# Substitutions in a minibinder against DsrE

The target is the sulfur reduction protein DsrE.

Target sequence: MSDSKIAVVIYEPIGSDASRVYRGLKTALEFKQAGDNVVVVFDGSGVESLAAISDPSHKMNPLAVALQDNILGACGFCVTSHQVSDPIATGGWPLLTDNKGEASIRNLVVDGYQILNF

Starting minibinder: DEEEEEEAERLFRMLERQLRYAQRYYRKKKKKDPKSQIKMIREYIELVADFLNITAELEETKDGKLRLVKVRLLRPSHQ

Modelled complex:
């Protein structure tokens, strides 16, 4: 029986090694497949990664699609400041604004999520 | 059972949407011949299905597109 609440928070931009983004998404998939309560949040430069993998031709897009019900969204302020508003909107991803326009990591902790950063 | 049927229906609708997006996306590109595009789109949908532990049954239509026929849930975790 599943009793874990996991928040995978991805800060890594897609322009680096890409393996950290991939590992974060695969980790989320592992928890999802086990039946755990897992959510994925893209924050900071990580919003660029969500924008990039929203493209159907990106090698990680199928993984993002499989996880679409677990992806809470991307930090709203970060999406704007990193100039990825269009691809995020096209991908249908929610914007997280609970912390005065930004994603609230505190709310995840208060809600009982263990935070895994990538 | 009824929960499995509801989940299969939900995943069918989700994969059908993704299939439509992928076909629209690649038609705009026009970089590959139609047969290569169909193969690539089929592989894309099958990979999504694999991550979801389901199988997707796809059929090629007369107008050179793919249609999602059926989704089957694989049994719950075995390991």
């Amino acid at each position: 029986m599943s009793d874990s609440k996991i928040a995978v928070v991805i800060y890594e931009p897609i322009g680096s090694d890409a393996s950290r983004v991939y590992r974060g998404l695969k980790t989320a998939l592992e928890f999802k497949q086990a039946g755990d309560n897992v959510v994925v949040v893209f924050d900071g430069s990580g919003v660029e990664s969500l924008a990039a993998i929203s493209d159907p031709s990106h090698k990680m897009n199928p993984l993002a699609v499989a996880l679409q019900d677990n992806i809470l969204g991307a930090c709203g302020f970060c999406v704007t400041s990193h100039q990825v508003s269009d691809p995020i909107a096209t991908g249908g991803w929610p914007l997280l604004t609970d912390n005065k326009g930004e994603a609230s990591i505190r709310n995840l902790v208060v809600d009982g999520y263990q935070i895994l950063n990538f | 059972d009824e929960e499995e049927e509801e989940e299969a229906e939900r995943l069918f609708r989700m994969l059908e949407r993704q299939l439509r997006y992928a076909q629209r996306y690649y038609r705009k590109k026009k970089k590959k011949d139609p047969k290569s595009q169909i193969k690539m789109i089929r592989e894309y949908i099958e990979l999504v299905a694999d991550f979801l532990n389901i199988t997707a049954e796809l059929e090629e239509t007369k107008d050179g597109k793919l249609r999602l026929v059926k989704v089957r849930l694989l049994r719950p975790s075995h390991q």

All structures and binding effects here come from a computer model's assessment of the interface, not from measurement.

1. The first round makes V48A in the starting design, shortening a helix 2 valine that rests against the target's P62 and V65. The variant's predicted affinity is far lower than that of the start. The model cannot place the binder reliably, perhaps because alanine leaves a hollow between nonpolar surfaces. The start remains the running best.

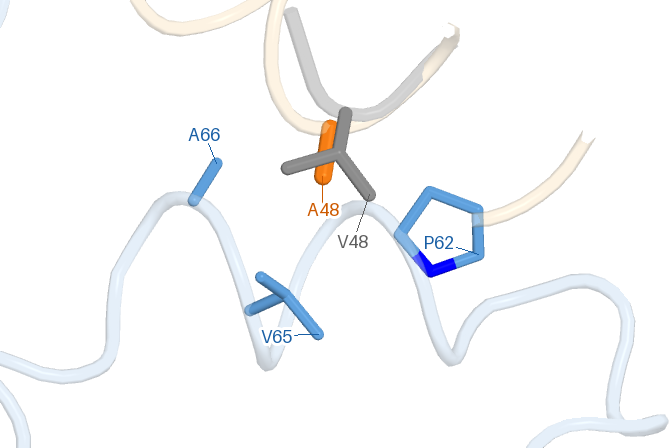
V48A, with the old side chain gray, the new one orange and the target's P62, V65 and A66 blue. Throughout, dashed lines are the polar contacts of just the one model drawn; the text follows the consensus of the predictions, so the two can differ.

2. M14S+Y25L changes two helix 1 residues: M14 lies against the target's Q68, while Y25 covers its D55, P56 and S57, hydrogen bonding to D55 and S57. If I had to sum up the prediction, it'd be much worse. No dependable binding mode emerges. Lost packing and lost hydrogen bonds could both matter, and I can't separate the two substitutions.

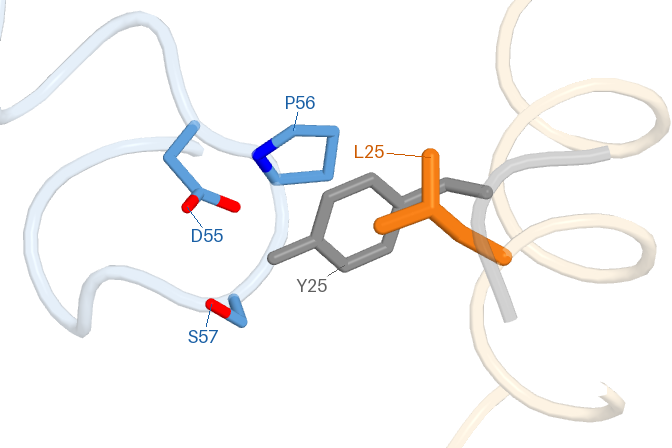
Y25L beside the target's D55, P56 and S57.

3. R10P replaces the helix 1 arginine that forms a salt bridge with the target's D69. In this variant, modelled recognition of the target is poorer. Proline makes no lasting contact, and besides giving up the charge pair it probably strains the helix.

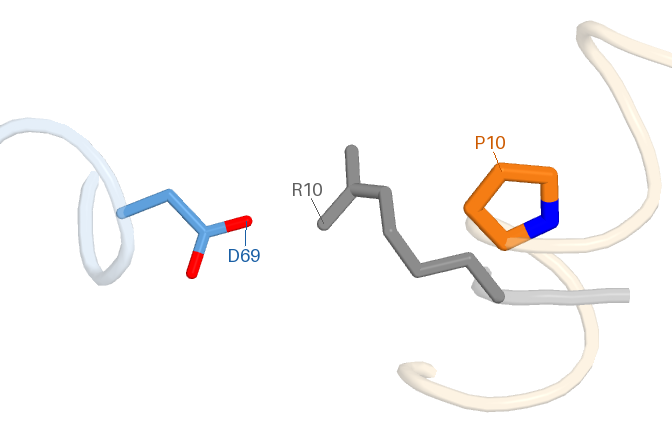
R10P with the target's D69.

4. N53S alters a binder loop residue that only grazes the target's Q33. The variant is predicted to perform on par with the running best, and is not kept. Serine brushes Q33 just as lightly, so neither side chain seems to contribute much.

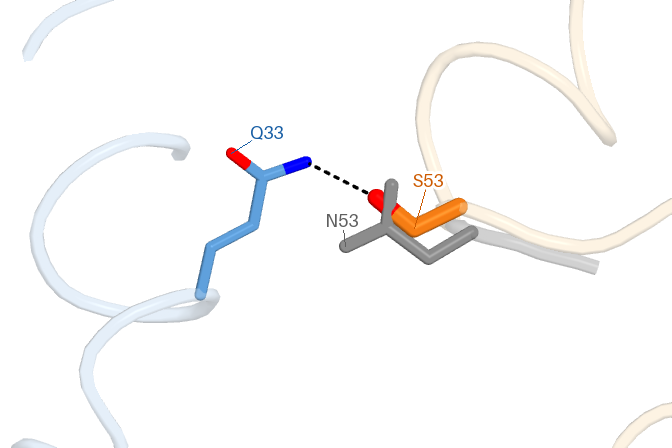
N53S with the target's Q33.

5. Y25E puts a carboxylate in place of the ring lying across the target's D55–S57 loop. Computed affinity is lower than that of the running best. Glutamate merely skims the target's P56, and a new hydrogen bond from binder K29 to target S57 does not compensate. The loop probably prefers a broad ring, and its D55 may disfavor another acid nearby.

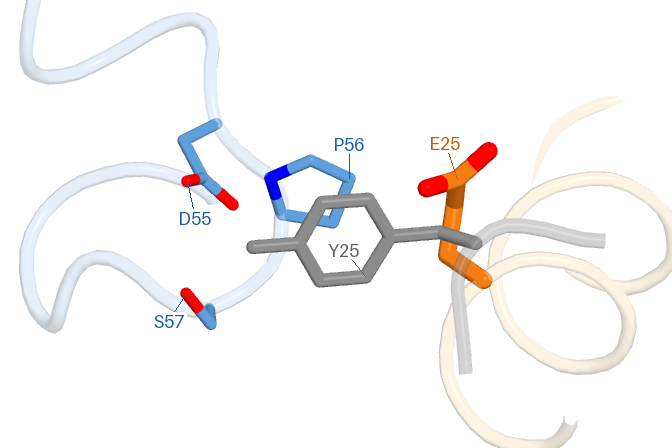
Y25E with the target's D55, P56 and S57.

6. Q18M swaps the helix 1 glutamine that leans on the target's V65 for a nonpolar side chain. In short, the prediction is much worse. The model no longer settles on a placement, so there are no contacts to explain why. Possibly this position needs a polar group despite its greasy neighbor.

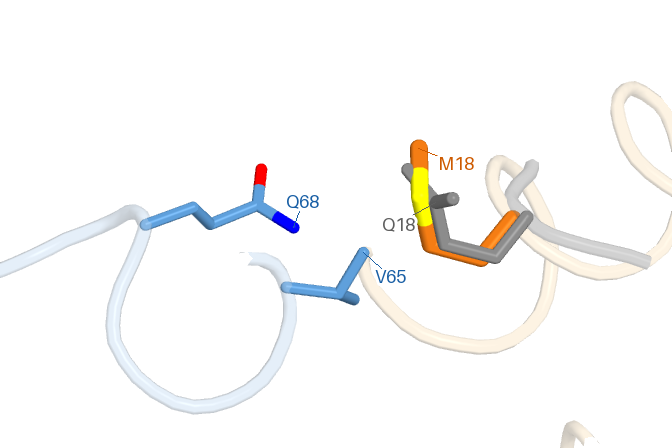
Q18M with the target's V65 and Q68.

7. V48W puts a large indole where valine meets the target's P62 and V65. Predicted recognition of the target is far poorer. No trustworthy complex forms, and I suspect the two proteins sit too close here to admit the ring.

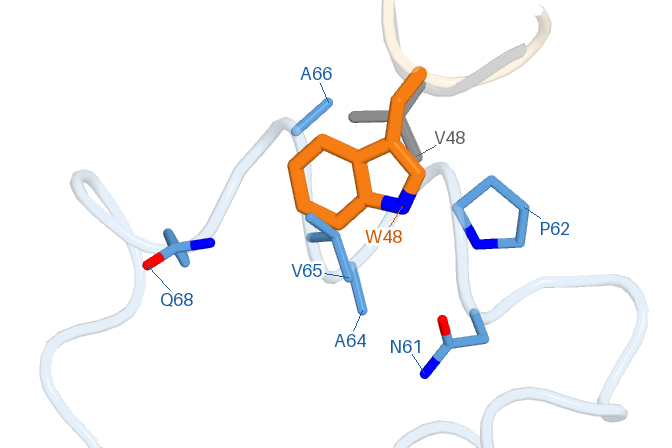
V48W overlaid on the earlier design's pose, with target residues including P62, V65 and A66.

8. V48T keeps valine's branched shape against the target's P62 and V65 but exchanges a methyl for a hydroxyl. The variant is expected to perform far worse than the running best. Threonine still touches both residues, so the contacts alone don't explain it. The likely cost is burying a hydroxyl without a partner.

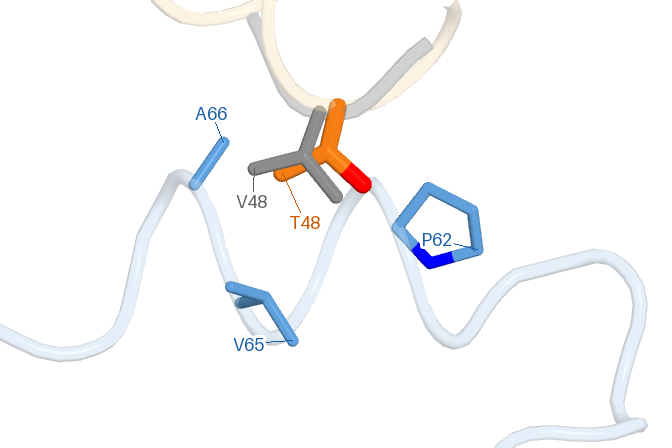
V48T with the target's P62, V65 and A66.

9. L52R puts a charge in place of the helix 2 leucine that contacts the target's A66. Modelled affinity falls far below that of the running best. Arginine still reaches A66 but also lies against the target's K32, positive beside positive. Binder Y44 picks up target P56, while binder R10 and M14 lose their hold on target D69 and Q68. Repulsion may be nudging the whole binder aside.

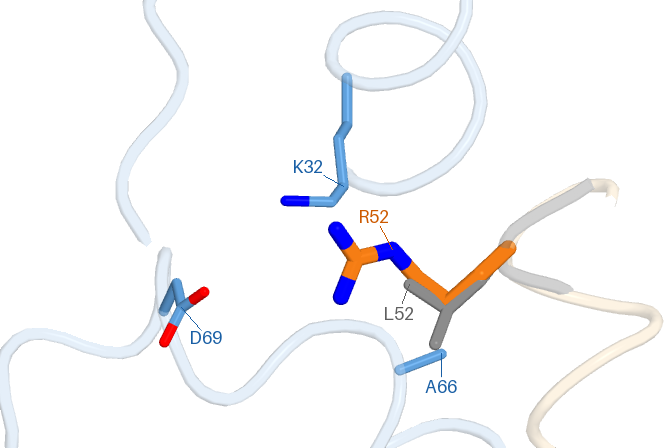
L52R with the target's K32, A66 and D69.

10. L47Q+F51W changes two helix 2 residues. L47 touches the target's P62, while F51 nestles among its L29, P62, L63 and A66 and makes a backbone hydrogen bond to its Q33. In a word, the prediction is neutral, and the pair is not kept. Those contacts all persist, tryptophan also reaches target K26, and binder Y44 gains target P56. There seems to be room for a larger ring, though the two effects could be cancelling.

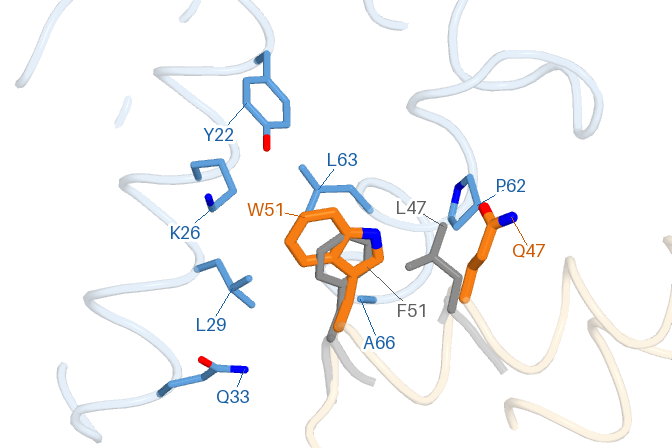
L47Q+F51W with target residues including K26, L29, P62, L63 and A66.

11. Y44N shortens a helix 2 tyrosine that lies against the target's N61 and P62 and hydrogen bonds to N61. Predicted recognition of the target is better, and this variant becomes the running best. Asparagine keeps a hydrogen bond to N61 and adds one to the backbone of target P56. Binder Q18 now also bonds to N61, and binder Y21 meets target T90. The compact amide probably bridges the target's loop and helix while letting helix 1 settle closer.

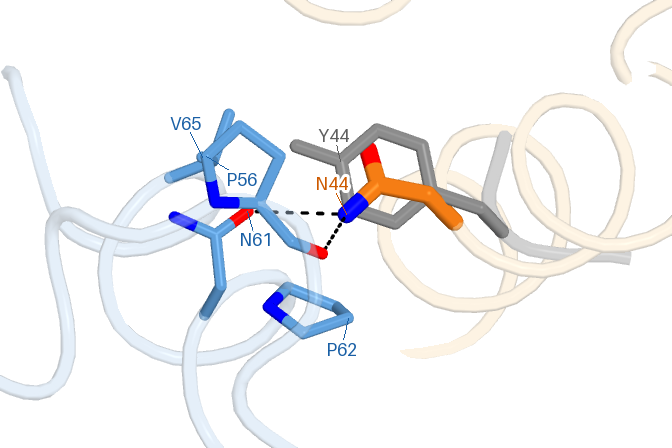
Y44N with the target's P56, N61, P62 and V65.

12. N44T replaces that asparagine, which links the target's P56 backbone and N61. In the model, the variant performs worse than the running best, so N44 stays. Threonine touches target P62 but makes neither hydrogen bond. Binder Q18 also loses its bond to N61, although binder L52 gains contact with target K32. Being small is apparently not enough without the amide's reach and geometry.

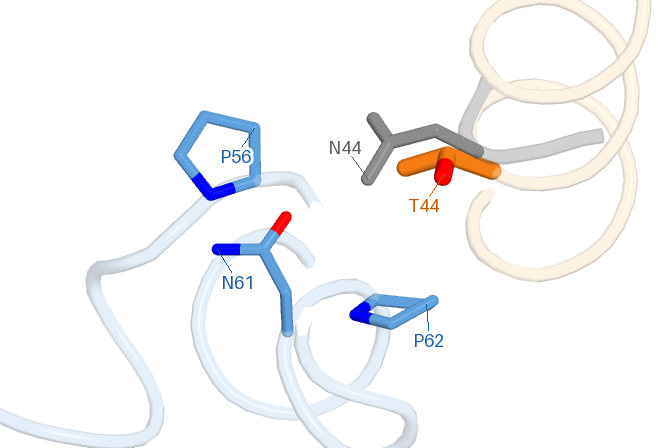
N44T with the target's P56, N61 and P62.

13. V48N puts an amide in place of the valine, which now contacts the target's P62, V65 and A66. Predicted affinity is far lower than that of the running best. The binder docks differently, with N48 against target P94 and hydrogen bonded to the backbone of target L95. I read this as the original nonpolar patch rejecting a polar group.

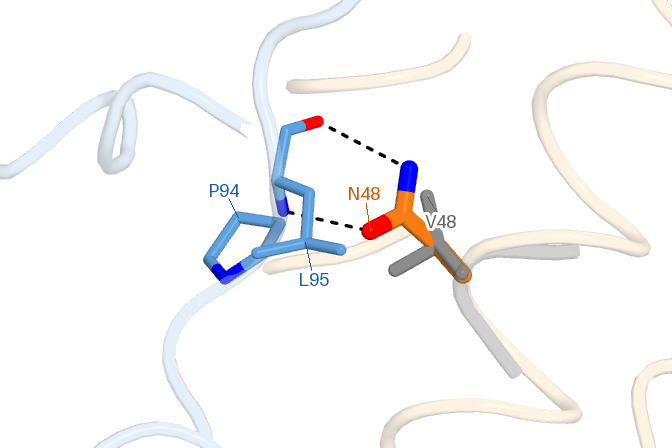
V48N with the target's P94 and L95, the earlier binder overlaid on the variant's pose.

14. K30G removes a binder loop side chain that has no persistent contact with the target. Summed up in a word, the computed effect is neutral, and K30 stays. Glycine makes no lasting contact either, so the position presumably lies outside the working interface.

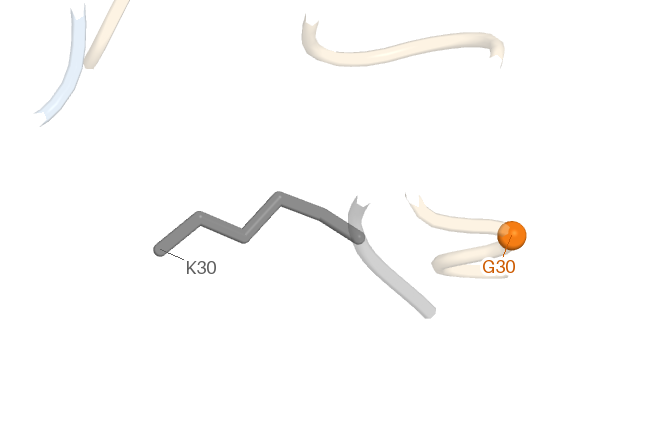
K30G, with the earlier binder overlaid on the variant's pose and no target residue near enough to draw.

15. Q18H+F51Y changes both helices. Q18 touches the target's V65 and hydrogen bonds to its N61, while F51 sits among its L29, P62, L63 and A66. Modelled recognition of the target is better, and both substitutions join Y44N in the running best. Histidine keeps the V65 contact without the N61 bond, tyrosine retains phenylalanine's neighbors and the backbone bond to target Q33, and binder A22 now meets target P56. A snugger fit is plausible, but the contacts say little, and neither substitution can be credited alone.

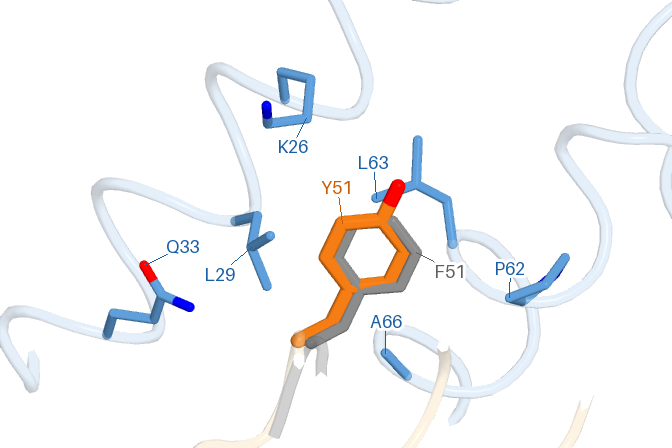
F51Y with the target's K26, L29, Q33, P62, L63 and A66.

16. Y26H changes a helix 1 tyrosine resting on the target's S57. The variant is predicted to perform on par with the running best, and is not carried forward. Histidine makes the same contact, which suggests that a smaller ring suffices here.

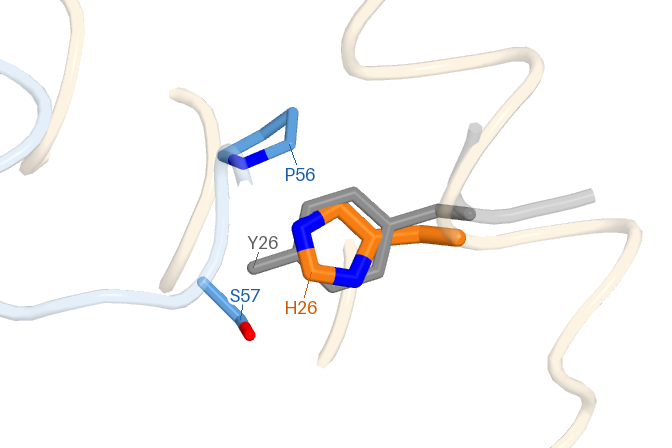
Y26H with the target's P56 and S57.

17. E5R+N53E reverses a charge on helix 1 and adds one in a loop, at binder positions that currently make no consistent contact with the target. Predicted affinity is about the same as that of the running best, so neither is kept. R5 stays out of the interface and E53 lies against target Q33, a contact probably too peripheral to matter.

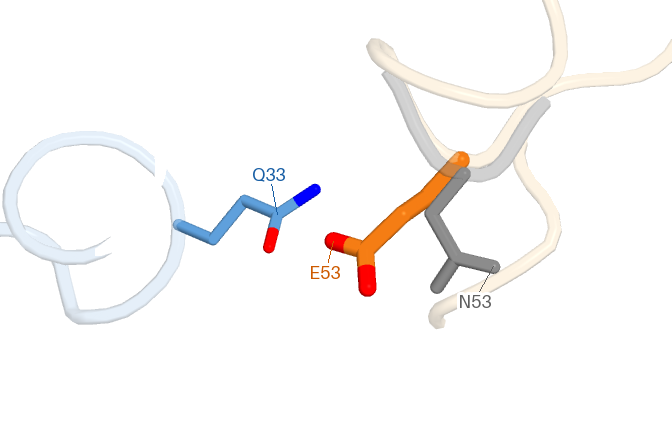
N53E with the target's Q33.

The best design overall comes from round 15 and carries Q18H+Y44N+F51Y. It is predicted to bind far better than the start, with a confidently modelled interface.

Final sequence: DEEEEEEAERLFRMLERHLRYAQRYYRKKKKKDPKSQIKMIRENIELVADYLNITAELEETKDGKLRLVKVRLLRPSHQ

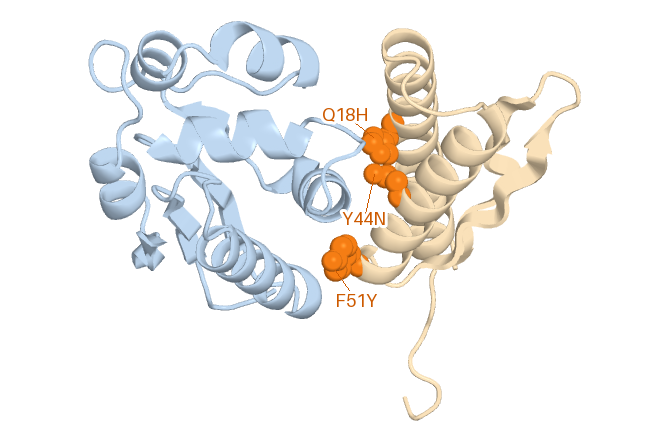
The final complex, with the target pale blue, the binder pale orange and the side chains that differ from the start as orange spheres.

The predictions favor a binder that covers the target's P62, V65 and A66 with closely fitted nonpolar side chains. Binder position 48 wants valine, since the smaller, bulkier and polar replacements all fare far worse. Position 51 suits an aromatic ring against the target's L29, P62, L63 and A66, with tyrosine in the best design. Leucines at 47 and 52 flank this core, and a positive charge at 52, near target K32, is best avoided.

Around the core, the predictions favor specific polar contacts: asparagine at binder position 44 to bridge the target's P56 backbone and N61, tyrosine rather than an acid at 25 over its D55 and P56, and arginine rather than proline at 10 opposite its D69. At position 18, beside target V65, they favor histidine (tested only alongside F51Y) or glutamine over methionine. Binder positions 5, 26, 30 and 53 appear tolerant of the substitutions tried.